# Mutating a minibinder against an Enterococcus macro domain-containing protein

Target, a macro domain-containing protein from Enterococcus (possibly one domain of it): MINIILGDITKLAFHVDAIVNAANAQLIPGGGVDGAINRAAGPELGKAMAQIGGTPTGTAVITPAYKLNAEYVIHTVGPIYRDGKHGEEAQLYAAYEAVFALAHEKGIHSLATPIISAGVYHYPKEEAARILYEVASRKENEDLQVNIVVIRESWLPIFEKLKE

Starting minibinder: MAEGFFTLKDRRFRVIVLADAEPEVSYEDGAAVVRFDGKRLRFTLTEDGVLQARYLDPSVSPEEDLFSVTRLPPR

The two are predicted to dock like this:
């Protein structure tokens, strides 16, 4: 089941088993969702991320969620978009596939996710949304509650199109 | 998107920013300040080696996804 939520992923009115973080490959907190998640979770999250030390683009790692209203944070690394001719699409698919694989491995039944690579990494918005929606819609993920959390209303018509 | 570089306490960092023009980097009070697209981003390195970042402009929400930062290898 896929829900589209306009809001702040760190301030959901409900509990989810996991929150997905848009991380970089060195797991050094940045801006955007990554910064917000680290600030809301408290300082232990940054320490856990530093102990892992990084994860390659197209992969994911998992930590406790600490002070967030979730059990876990799944940190994934999407591509920095250049021109679409440097494997960016395959890497973005891989990042989401790694997230859902960890969710299944950990017995996660609900998650909240941003749109990976769609901020400073500059992945084209329509394509970034399509890839997330496509992977979340796969049959093996039909039993997961997927909450796609966006901070701007401009995302809503993009997802309305994808539901058709 | 554009990239800049800064050094704090002999550690080198690469920052990418959501802007068309190359960011300007300056230093003040033990911090690196990155200016891009009319915005300012301040980096400090703690004694324990933790890189901290914040937007200096109150109109920029902390949730804005305007930068990412990684450490360059030591020389």
């Amino acid at each position: 089941m896929i829900n589209i939520i306009l809001g702040d992923i760190t301030k959901l009115a409900f509990h989810v088993d996991a929150i997905v973080n848009a991380a970089n490959a060195q797991l050094i907190p940045g801006g955007g969702v990554d910064g917000a998640i680290n600030r809301a979770a408290g300082p232990e999250l940054g320490k856990a991320m530093a102990q892992i030390g990084g994860t390659p683009t197209g992969t994911a790692v998992i930590t406790p969620a600490y002070k967030l209203n979730a059990e876990y944070v799944i940190h994934t690394v999407g591509p920095i978009y250049r021109d679409g001719k440097h494997g960016e699409e395959a890497q973005l698919y891989a990042a989401y596939e790694a997230v859902f694989a960890l969710a299944h491995e950990k017995g996660i039944h609900s998650l909240a996710t941003p749109i990976i690579s769609a901020g400073v990494y500059h992945y084209p918005k329509e394509e970034a949304a399509r890839i997330l929606y496509e992977v979340a819609s796969r049959k093996e993920n039909e039993d997961l509650q997927v909450n796609i959390v966006v901070i701007r209303e401009s995302w809503l018509p993009i997802f309305e199109k994808l539901k058709e | 998107m554009a990239e800049g570089f800064f050094t704090l306490k002999d550690r080198r960092f690469r920052v990418i920013v959501l802007a068309d023009a190359e960011p300007e980097v300056s230093y003040e009070d033990g911090a690196a300040v990155v200016r891009f697209d009319g915005k300012r981003l301040r980096f400090t390195l703690t004694e324990d080696g933790v890189l901290q970042a914040r937007y200096l402009d109150p109109s920029v929400s902390p949730e804005e996804d305007l930068f990412s930062v990684t450490r360059l290898p030591p020389r």

All structures and outcomes here were computed, and none has been tested experimentally.

## Design 1: Ile16→Met

Ile16→Met, on the binder's second strand, produced a predicted loss relative to the starting sequence, the first parent. Both side chains lay against target Ile80 and Tyr121, so the contacts did not explain the difference. Flexible methionine may have fitted this hydrophobic patch less snugly.

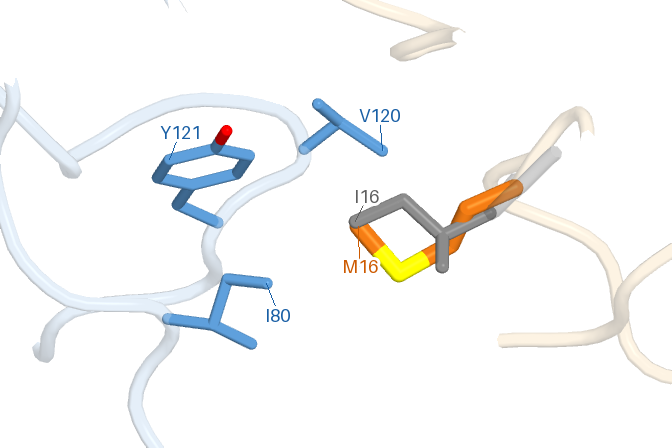
Ile16→Met beside Ile80, Val120 and Tyr121, with the old side chain gray, the new one orange and target residues blue. Here and below, any dashes link polar atoms that lie close in one sampled model; the text goes by what most predictions agree on, which may be fewer bonds.

## Design 2: Leu18→Ile and Pro62→Glu

The modelled interface deteriorated with the loop mutations Leu18→Ile and Pro62→Glu. Ile18 kept leucine's contact with target Val120. Pro62 had only grazed target Gly32 and Arg39, whereas Glu62 hydrogen-bonded to Arg39 through its backbone. Losing proline's rigidity might have outweighed that bond, but neither mutation was tested alone.

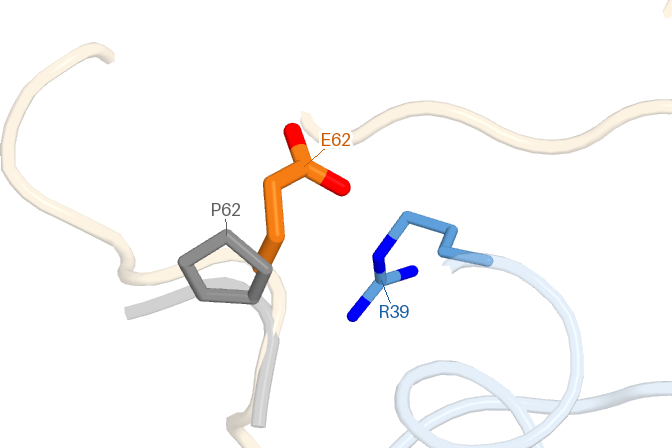
Pro62→Glu near target Arg39.

## Design 3: Val17→Asn and Ser68→Trp

Val17→Asn with Ser68→Trp gave a large predicted loss, and the binder could no longer be placed reliably. On strand 2, Val17 had just brushed target Val120. On strand 7, Ser68 had hydrogen-bonded to target Asn24 and rested against Tyr121. Tryptophan may have been too bulky there, or asparagine, a poor strand former, may have unsettled the fold.

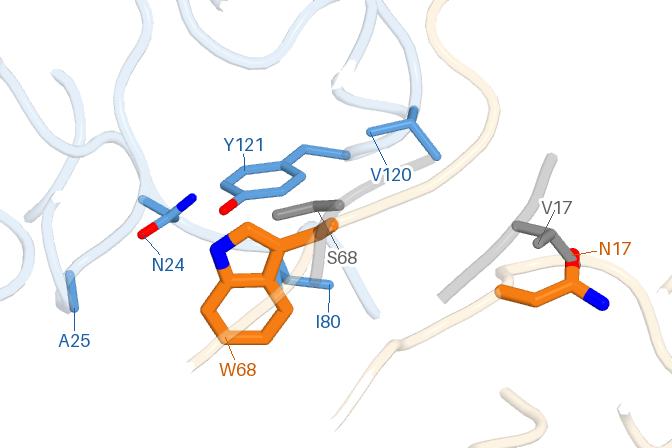
Val17→Asn and Ser68→Trp, with target Asn24, Ile80, Val120 and Tyr121.

## Design 4: Ile16→Val and Leu66→Ile

A predicted loss followed Ile16→Val and Leu66→Ile. One carbon shorter than isoleucine, Val16 lost target Ile80 and Tyr121 and only skimmed Val120. Binder loop position 66 stayed marginal to Val120, while binder Leu51 picked up target Ile28. The lost hydrophobic contacts at position 16 seemed the likelier cause.

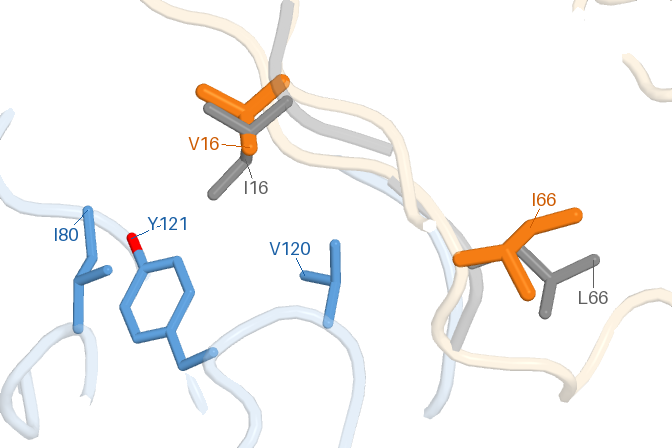
Ile16→Val and Leu66→Ile near target Ile80, Val120 and Tyr121.

## Design 5: Glu63→Phe and Asp65→Pro

With Glu63→Phe and Asp65→Pro, both in one binder loop, the modelled interface deteriorated. Glu63 had sat near the like charge of target Asp8; phenylalanine removed that pairing and met Asp8, Ala36 and Ile151. Pro65 kept aspartate's Gly119 contact and backbone hydrogen bond with target Val120, but no longer nestled against Gly32 or Val120. That looser fit may have masked any benefit at position 63.

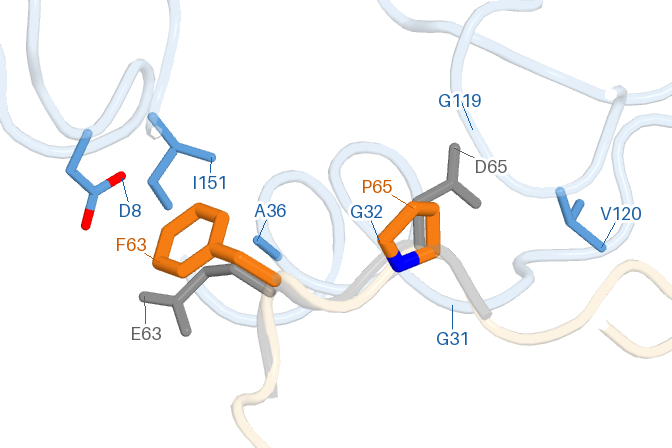
Glu63→Phe and Asp65→Pro among target Asp8, Gly32, Ala36, Gly119, Val120 and Ile151.

## Design 6: Ile16→Thr

Ile16→Thr alone caused a large predicted loss. Isoleucine had covered target Ile80 and Tyr121, but with threonine the binder's placement became uncertain. Threonine is also β-branched, yet smaller and polar, suggesting that this patch needed nonpolar bulk as well as a strand-friendly shape.

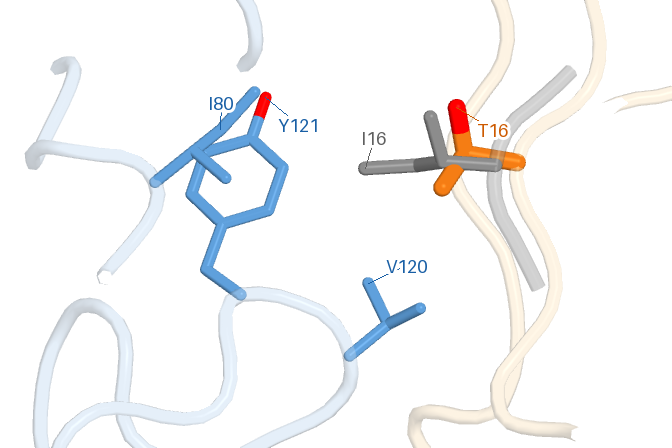
Ile16→Thr beside target Ile80, Val120 and Tyr121.

## Design 7: Met1→Arg and Glu64→Gln

The pair Met1→Arg and Glu64→Gln resulted in a predicted loss. The binder's first residue traded a hydrophobic contact with target Ile80 for a hydrogen bond to the Tyr81 backbone, and binder Ile16 lost target Tyr121. In the loop, neutral Gln64 retained the backbone hydrogen bond with target Gly32 but gave up glutamate's salt bridge to Arg152. Either mutation could have been responsible.

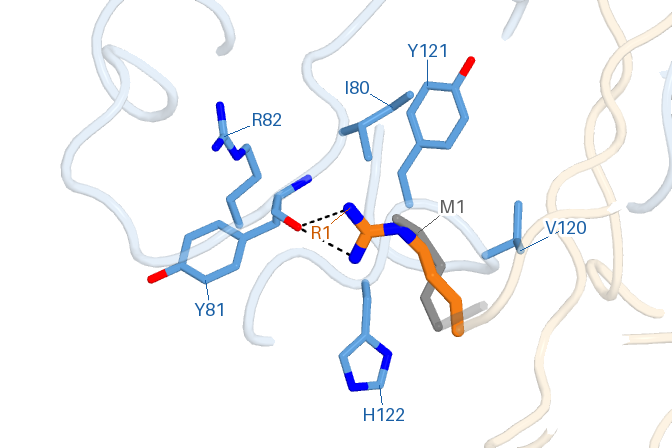
Met1→Arg near target Ile80, Tyr81 and His122.

## Design 8: Glu63→Leu and Glu64→Gly

The modelled interface deteriorated sharply under Glu63→Leu and Glu64→Gly, leaving no dependable binding arrangement. Leucine removed a negative charge near target Asp8, but glycine removed the side chain that had paired with Arg152. Glycine may also have loosened the backbone that had bonded to target Gly32, although this design could not separate the two mutations.

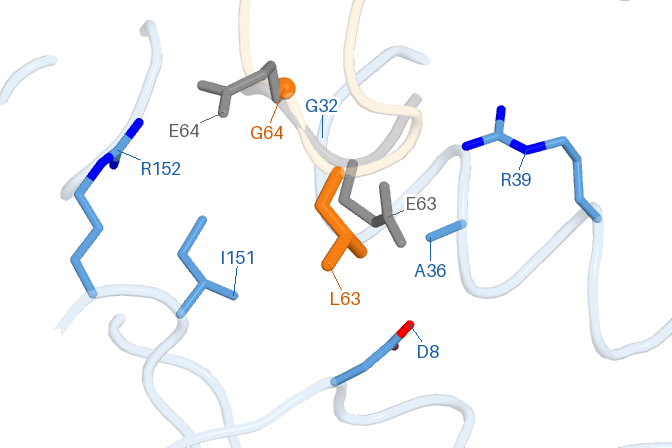
Glu63→Leu and Glu64→Gly, with target Asp8, Gly32, Ile151 and Arg152.

## Design 9: Tyr55→Ile and Ser68→Thr

Combining Tyr55→Ile with Ser68→Thr led to a predicted loss. On strand 6, Tyr55 had lightly touched target Gly31 and Gly32; isoleucine made no consistent contact. Thr68 preserved serine's contacts with target Asn24 and Tyr121 and added Val120. Elsewhere, binder Glu63 moved against target Asp8 and binder Ile16 lost Tyr121. No single cause stood out.

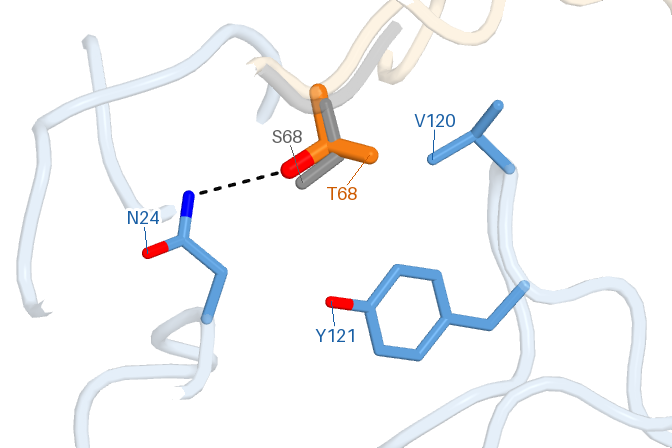
Ser68→Thr beside target Asn24, Val120 and Tyr121.

## Design 10: Leu51→Pro

Leu51→Pro, on strand 6, brought a predicted gain. Leucine had made no steady contact in the parent sequence, whereas proline settled against target Ile28. Its compact nonpolar ring probably suited that loop residue, and its restricted backbone may have helped hold the contact. This design became the parent sequence.

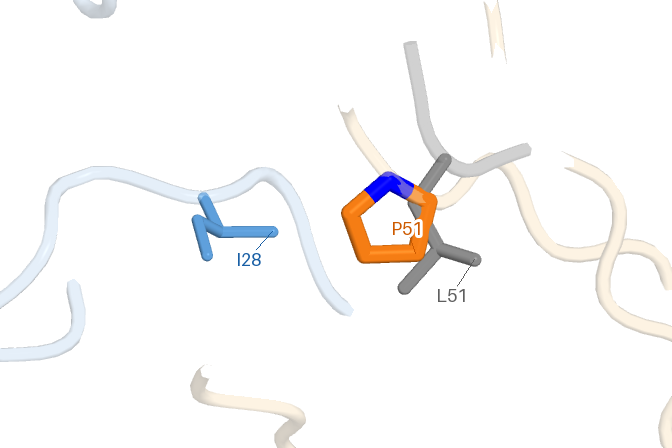
Leu51→Pro next to target Ile28.

## Design 11: Leu18→Glu and Asp65→Lys

A large predicted loss came with Leu18→Glu and Asp65→Lys, and no trustworthy complex emerged. Both binder loop residues had rested on target Val120, with Asp65 also meeting Gly32 and Gly119 and bonding to the Val120 backbone. Glutamate put charge where a hydrophobic contact had been, while lysine may have been too long for the space between the target's loops.

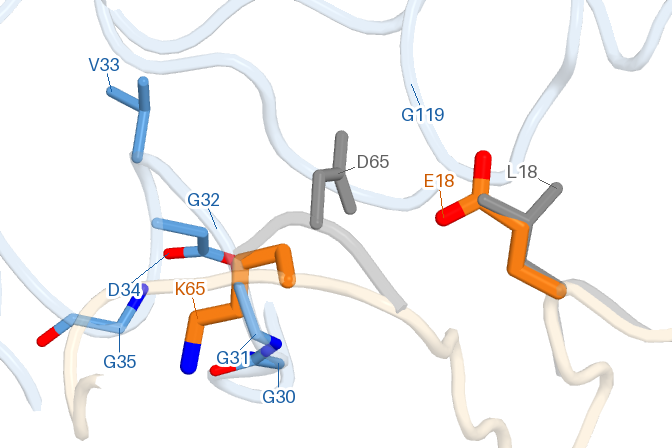
Leu18→Glu and Asp65→Lys, overlaid on the parent's pose, with target Gly30 to Gly35 and Gly119.

## Design 12: Val17→Ala and Pro62→Asp

Val17→Ala and Pro62→Asp made the modelled interface deteriorate markedly. Position 17 still only brushed target Val120. Asp62 kept the backbone hydrogen bond to target Arg39 that Pro62 made in this parent, adding close contact and a salt bridge. The contacts therefore did not explain the loss; a weakened binder strand or a more mobile loop might have.

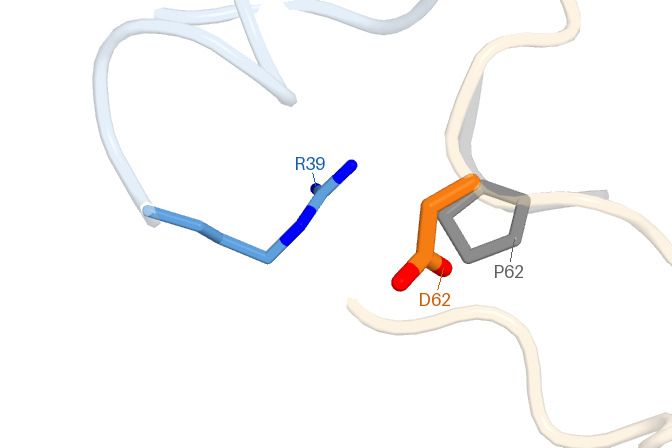
Pro62→Asp near target Arg39.

## Design 13: Pro51→Trp

For Pro51→Trp, the predicted loss was large. Tryptophan still met target Ile28 and even added a hydrogen bond to the Pro29 backbone, so contacts alone gave no explanation. With both leucine and tryptophan faring worse than proline, compactness or backbone shape seemed to matter most here.

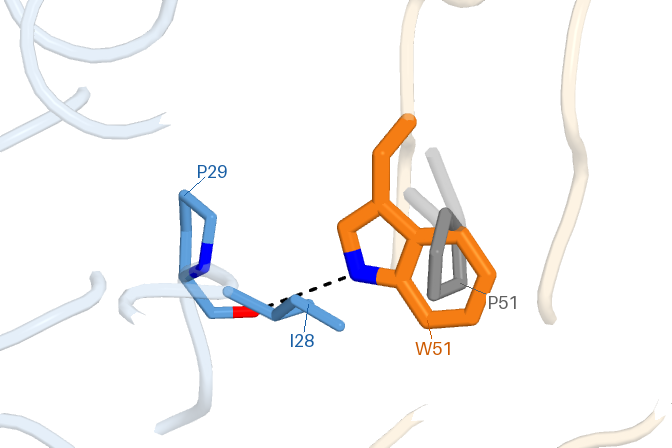
Pro51→Trp beside target Ile28 and Pro29.

## Design 14: Val17→Ile and Glu63→Asp

Val17→Ile with Glu63→Asp left the modelled interface about level with the parent sequence, which was retained. Ile17 remained at the fringe of target Val120. Asp63 gained a salt bridge to target Arg39 but stayed near the like charge of Asp8, and binder Asp65 lost its backbone bond with Val120. These effects may have cancelled.

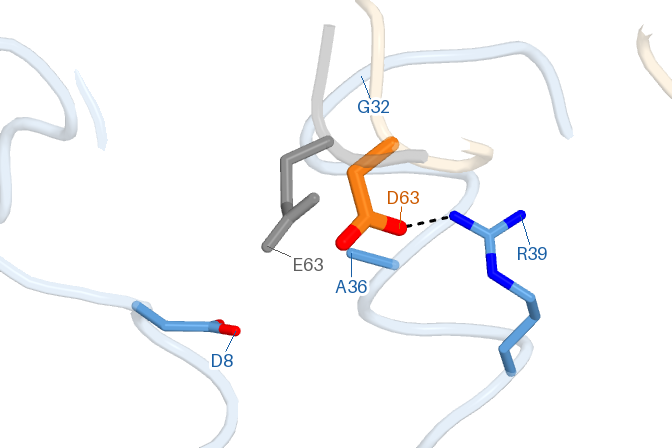
Glu63→Asp among target Asp8, Gly32, Ala36 and Arg39.

## Design 15: Ser68→Asp and Thr70→Phe

The modelled interface improved with Ser68→Asp and Thr70→Phe, both on strand 7. In this parent, Ser68 had only its hydrogen bond to target Asn24. Aspartate, a good acceptor, bonded to and lay against both Asn24 and Tyr121. Phe70 kept threonine's contacts with target Asn24 and Gln26, perhaps covering them more broadly.

Binder Asp65 stopped resting on target Val120, and binder Phe67 lost its backbone bond with target Gly31. Even so, the pair entered the parent sequence, with their separate contributions unknown.

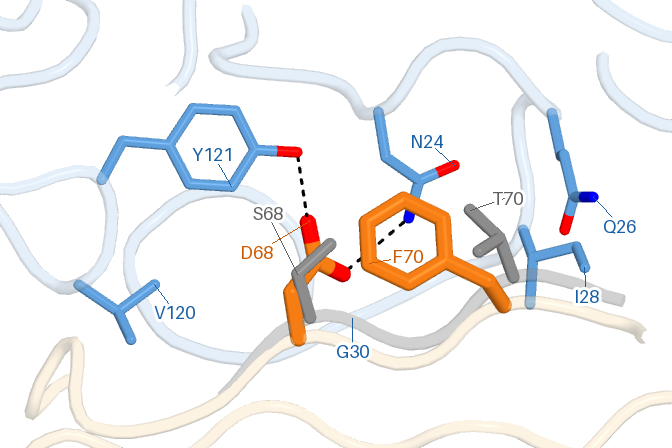
Ser68→Asp and Thr70→Phe, with target Asn24, Gln26 and Tyr121.

## Design 16: Ile16→Leu

Ile16→Leu yielded no clear predicted change, and the parent sequence stood. Ile16 had by now shifted onto target Val120 and Tyr121, while leucine only grazed Ile80 and Val120. Its matching size and hydrophobicity may have sufficed, or the altered strand 7 may have made this contact less critical.

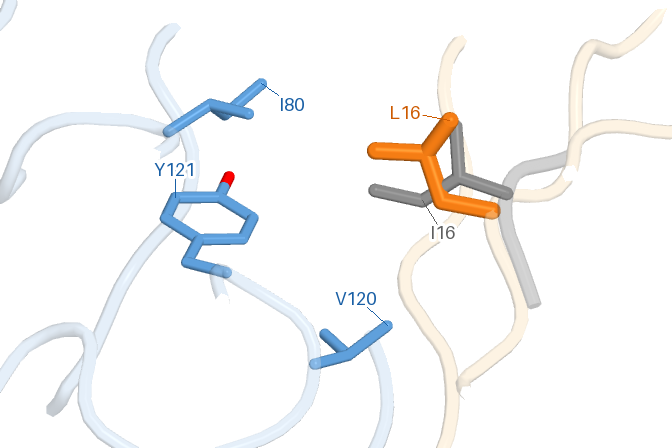
Ile16→Leu near target Ile80, Val120 and Tyr121.

## Design 17: Val50→Ile and Glu63→Leu

Together, Val50→Ile and Glu63→Leu delivered a predicted gain. On strand 6, the longer Ile50 kept valine's contact with target Pro29 and reached Gly46 in a helix. Leu63 replaced the like-charge pairing with target Asp8 by close contacts with Asp8 and Ile151. Either could have helped, and both joined the parent sequence. Leucine's presence here suggested that Gly64 had been the problem in design 8, though the backgrounds differed.

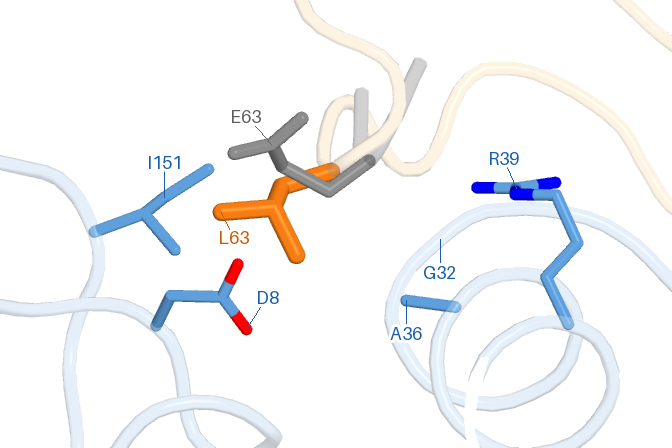
Glu63→Leu among target Asp8, Ala36 and Ile151.

## Design 18: Leu18→Ile and Glu64→Val

The modelled interface held roughly steady after Leu18→Ile and Glu64→Val, so neither was kept. Ile18 maintained the contact with target Val120. Val64 lost the Arg152 salt bridge and Gly32 backbone bond, only skimming those target residues and Ile151. Binder Asp65, however, regained close contact with Val120 and added a hydrogen bond to its backbone, possibly compensating. The salt bridge thus appeared dispensable in this background.

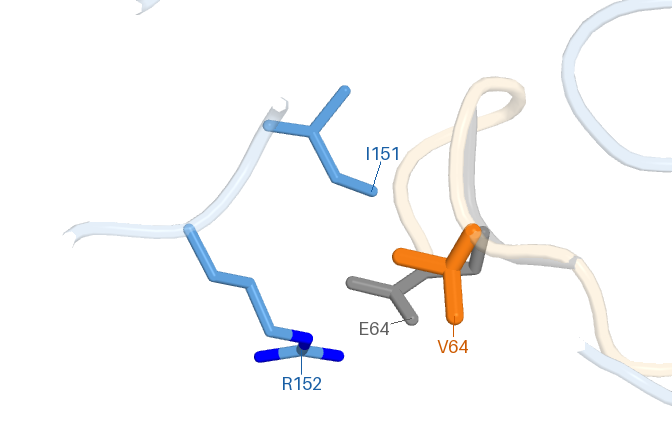
Glu64→Val beside target Ile151 and Arg152.

## The final design

Design 17 was the best overall, with a confidently modelled interface and a large predicted gain over the start. It carried Val50→Ile, Leu51→Pro, Glu63→Leu, Ser68→Asp and Thr70→Phe.

Final sequence: MAEGFFTLKDRRFRVIVLADAEPEVSYEDGAAVVRFDGKRLRFTLTEDGIPQARYLDPSVSPLEDLFDVFRLPPR

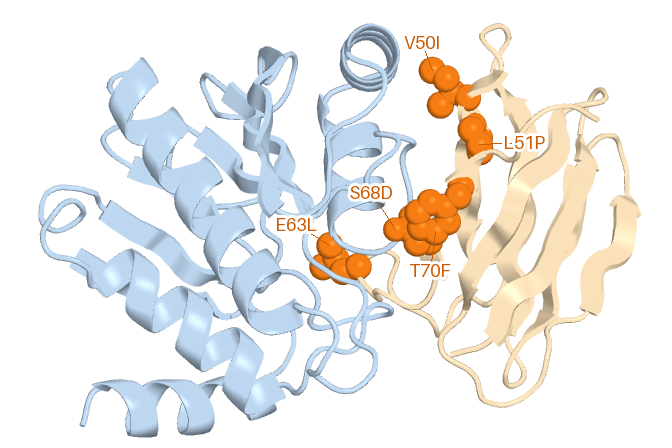
The final complex, with the target pale blue, the binder pale orange and the mutated side chains as orange spheres.

## What this target wants from a binder

The predictions favored nonpolar cover for target Ile80, Val120 and Tyr121, supplied by binder Met1, isoleucine or leucine at 16, and leucine or isoleucine at 18. Around target Ile28 and Pro29, they favored Pro51, the only gain traced to one mutation, alongside Ile50.

On binder strand 7, the favored pairing was a small hydrogen-bond acceptor, Asp68, for target Asn24 and Tyr121, and aromatic Phe70 over Asn24 and Gln26. Asp68 was accommodated despite nearby target Asp34. Binder Val69 and Arg71 provided backbone bonds to Asn24 and Gln26, while Phe67 covered target Gly30 and Gly31.

In the preceding loop, the best model kept Pro62, placed uncharged Leu63 by target Asp8 and Ile151, and used the backbones of Glu64 and Asp65 to bond with target Gly32 and Val120.

The predictions argued against threonine or methionine at 16 and tryptophan at 51. Less certainly, because they came in pairs, they disfavored valine at 16, asparagine or alanine at 17, glutamate at 18, acids at 62, glycine at 64, proline or lysine at 65, and tryptophan at 68. An extra hydrogen bond or salt bridge did not by itself ensure a predicted gain.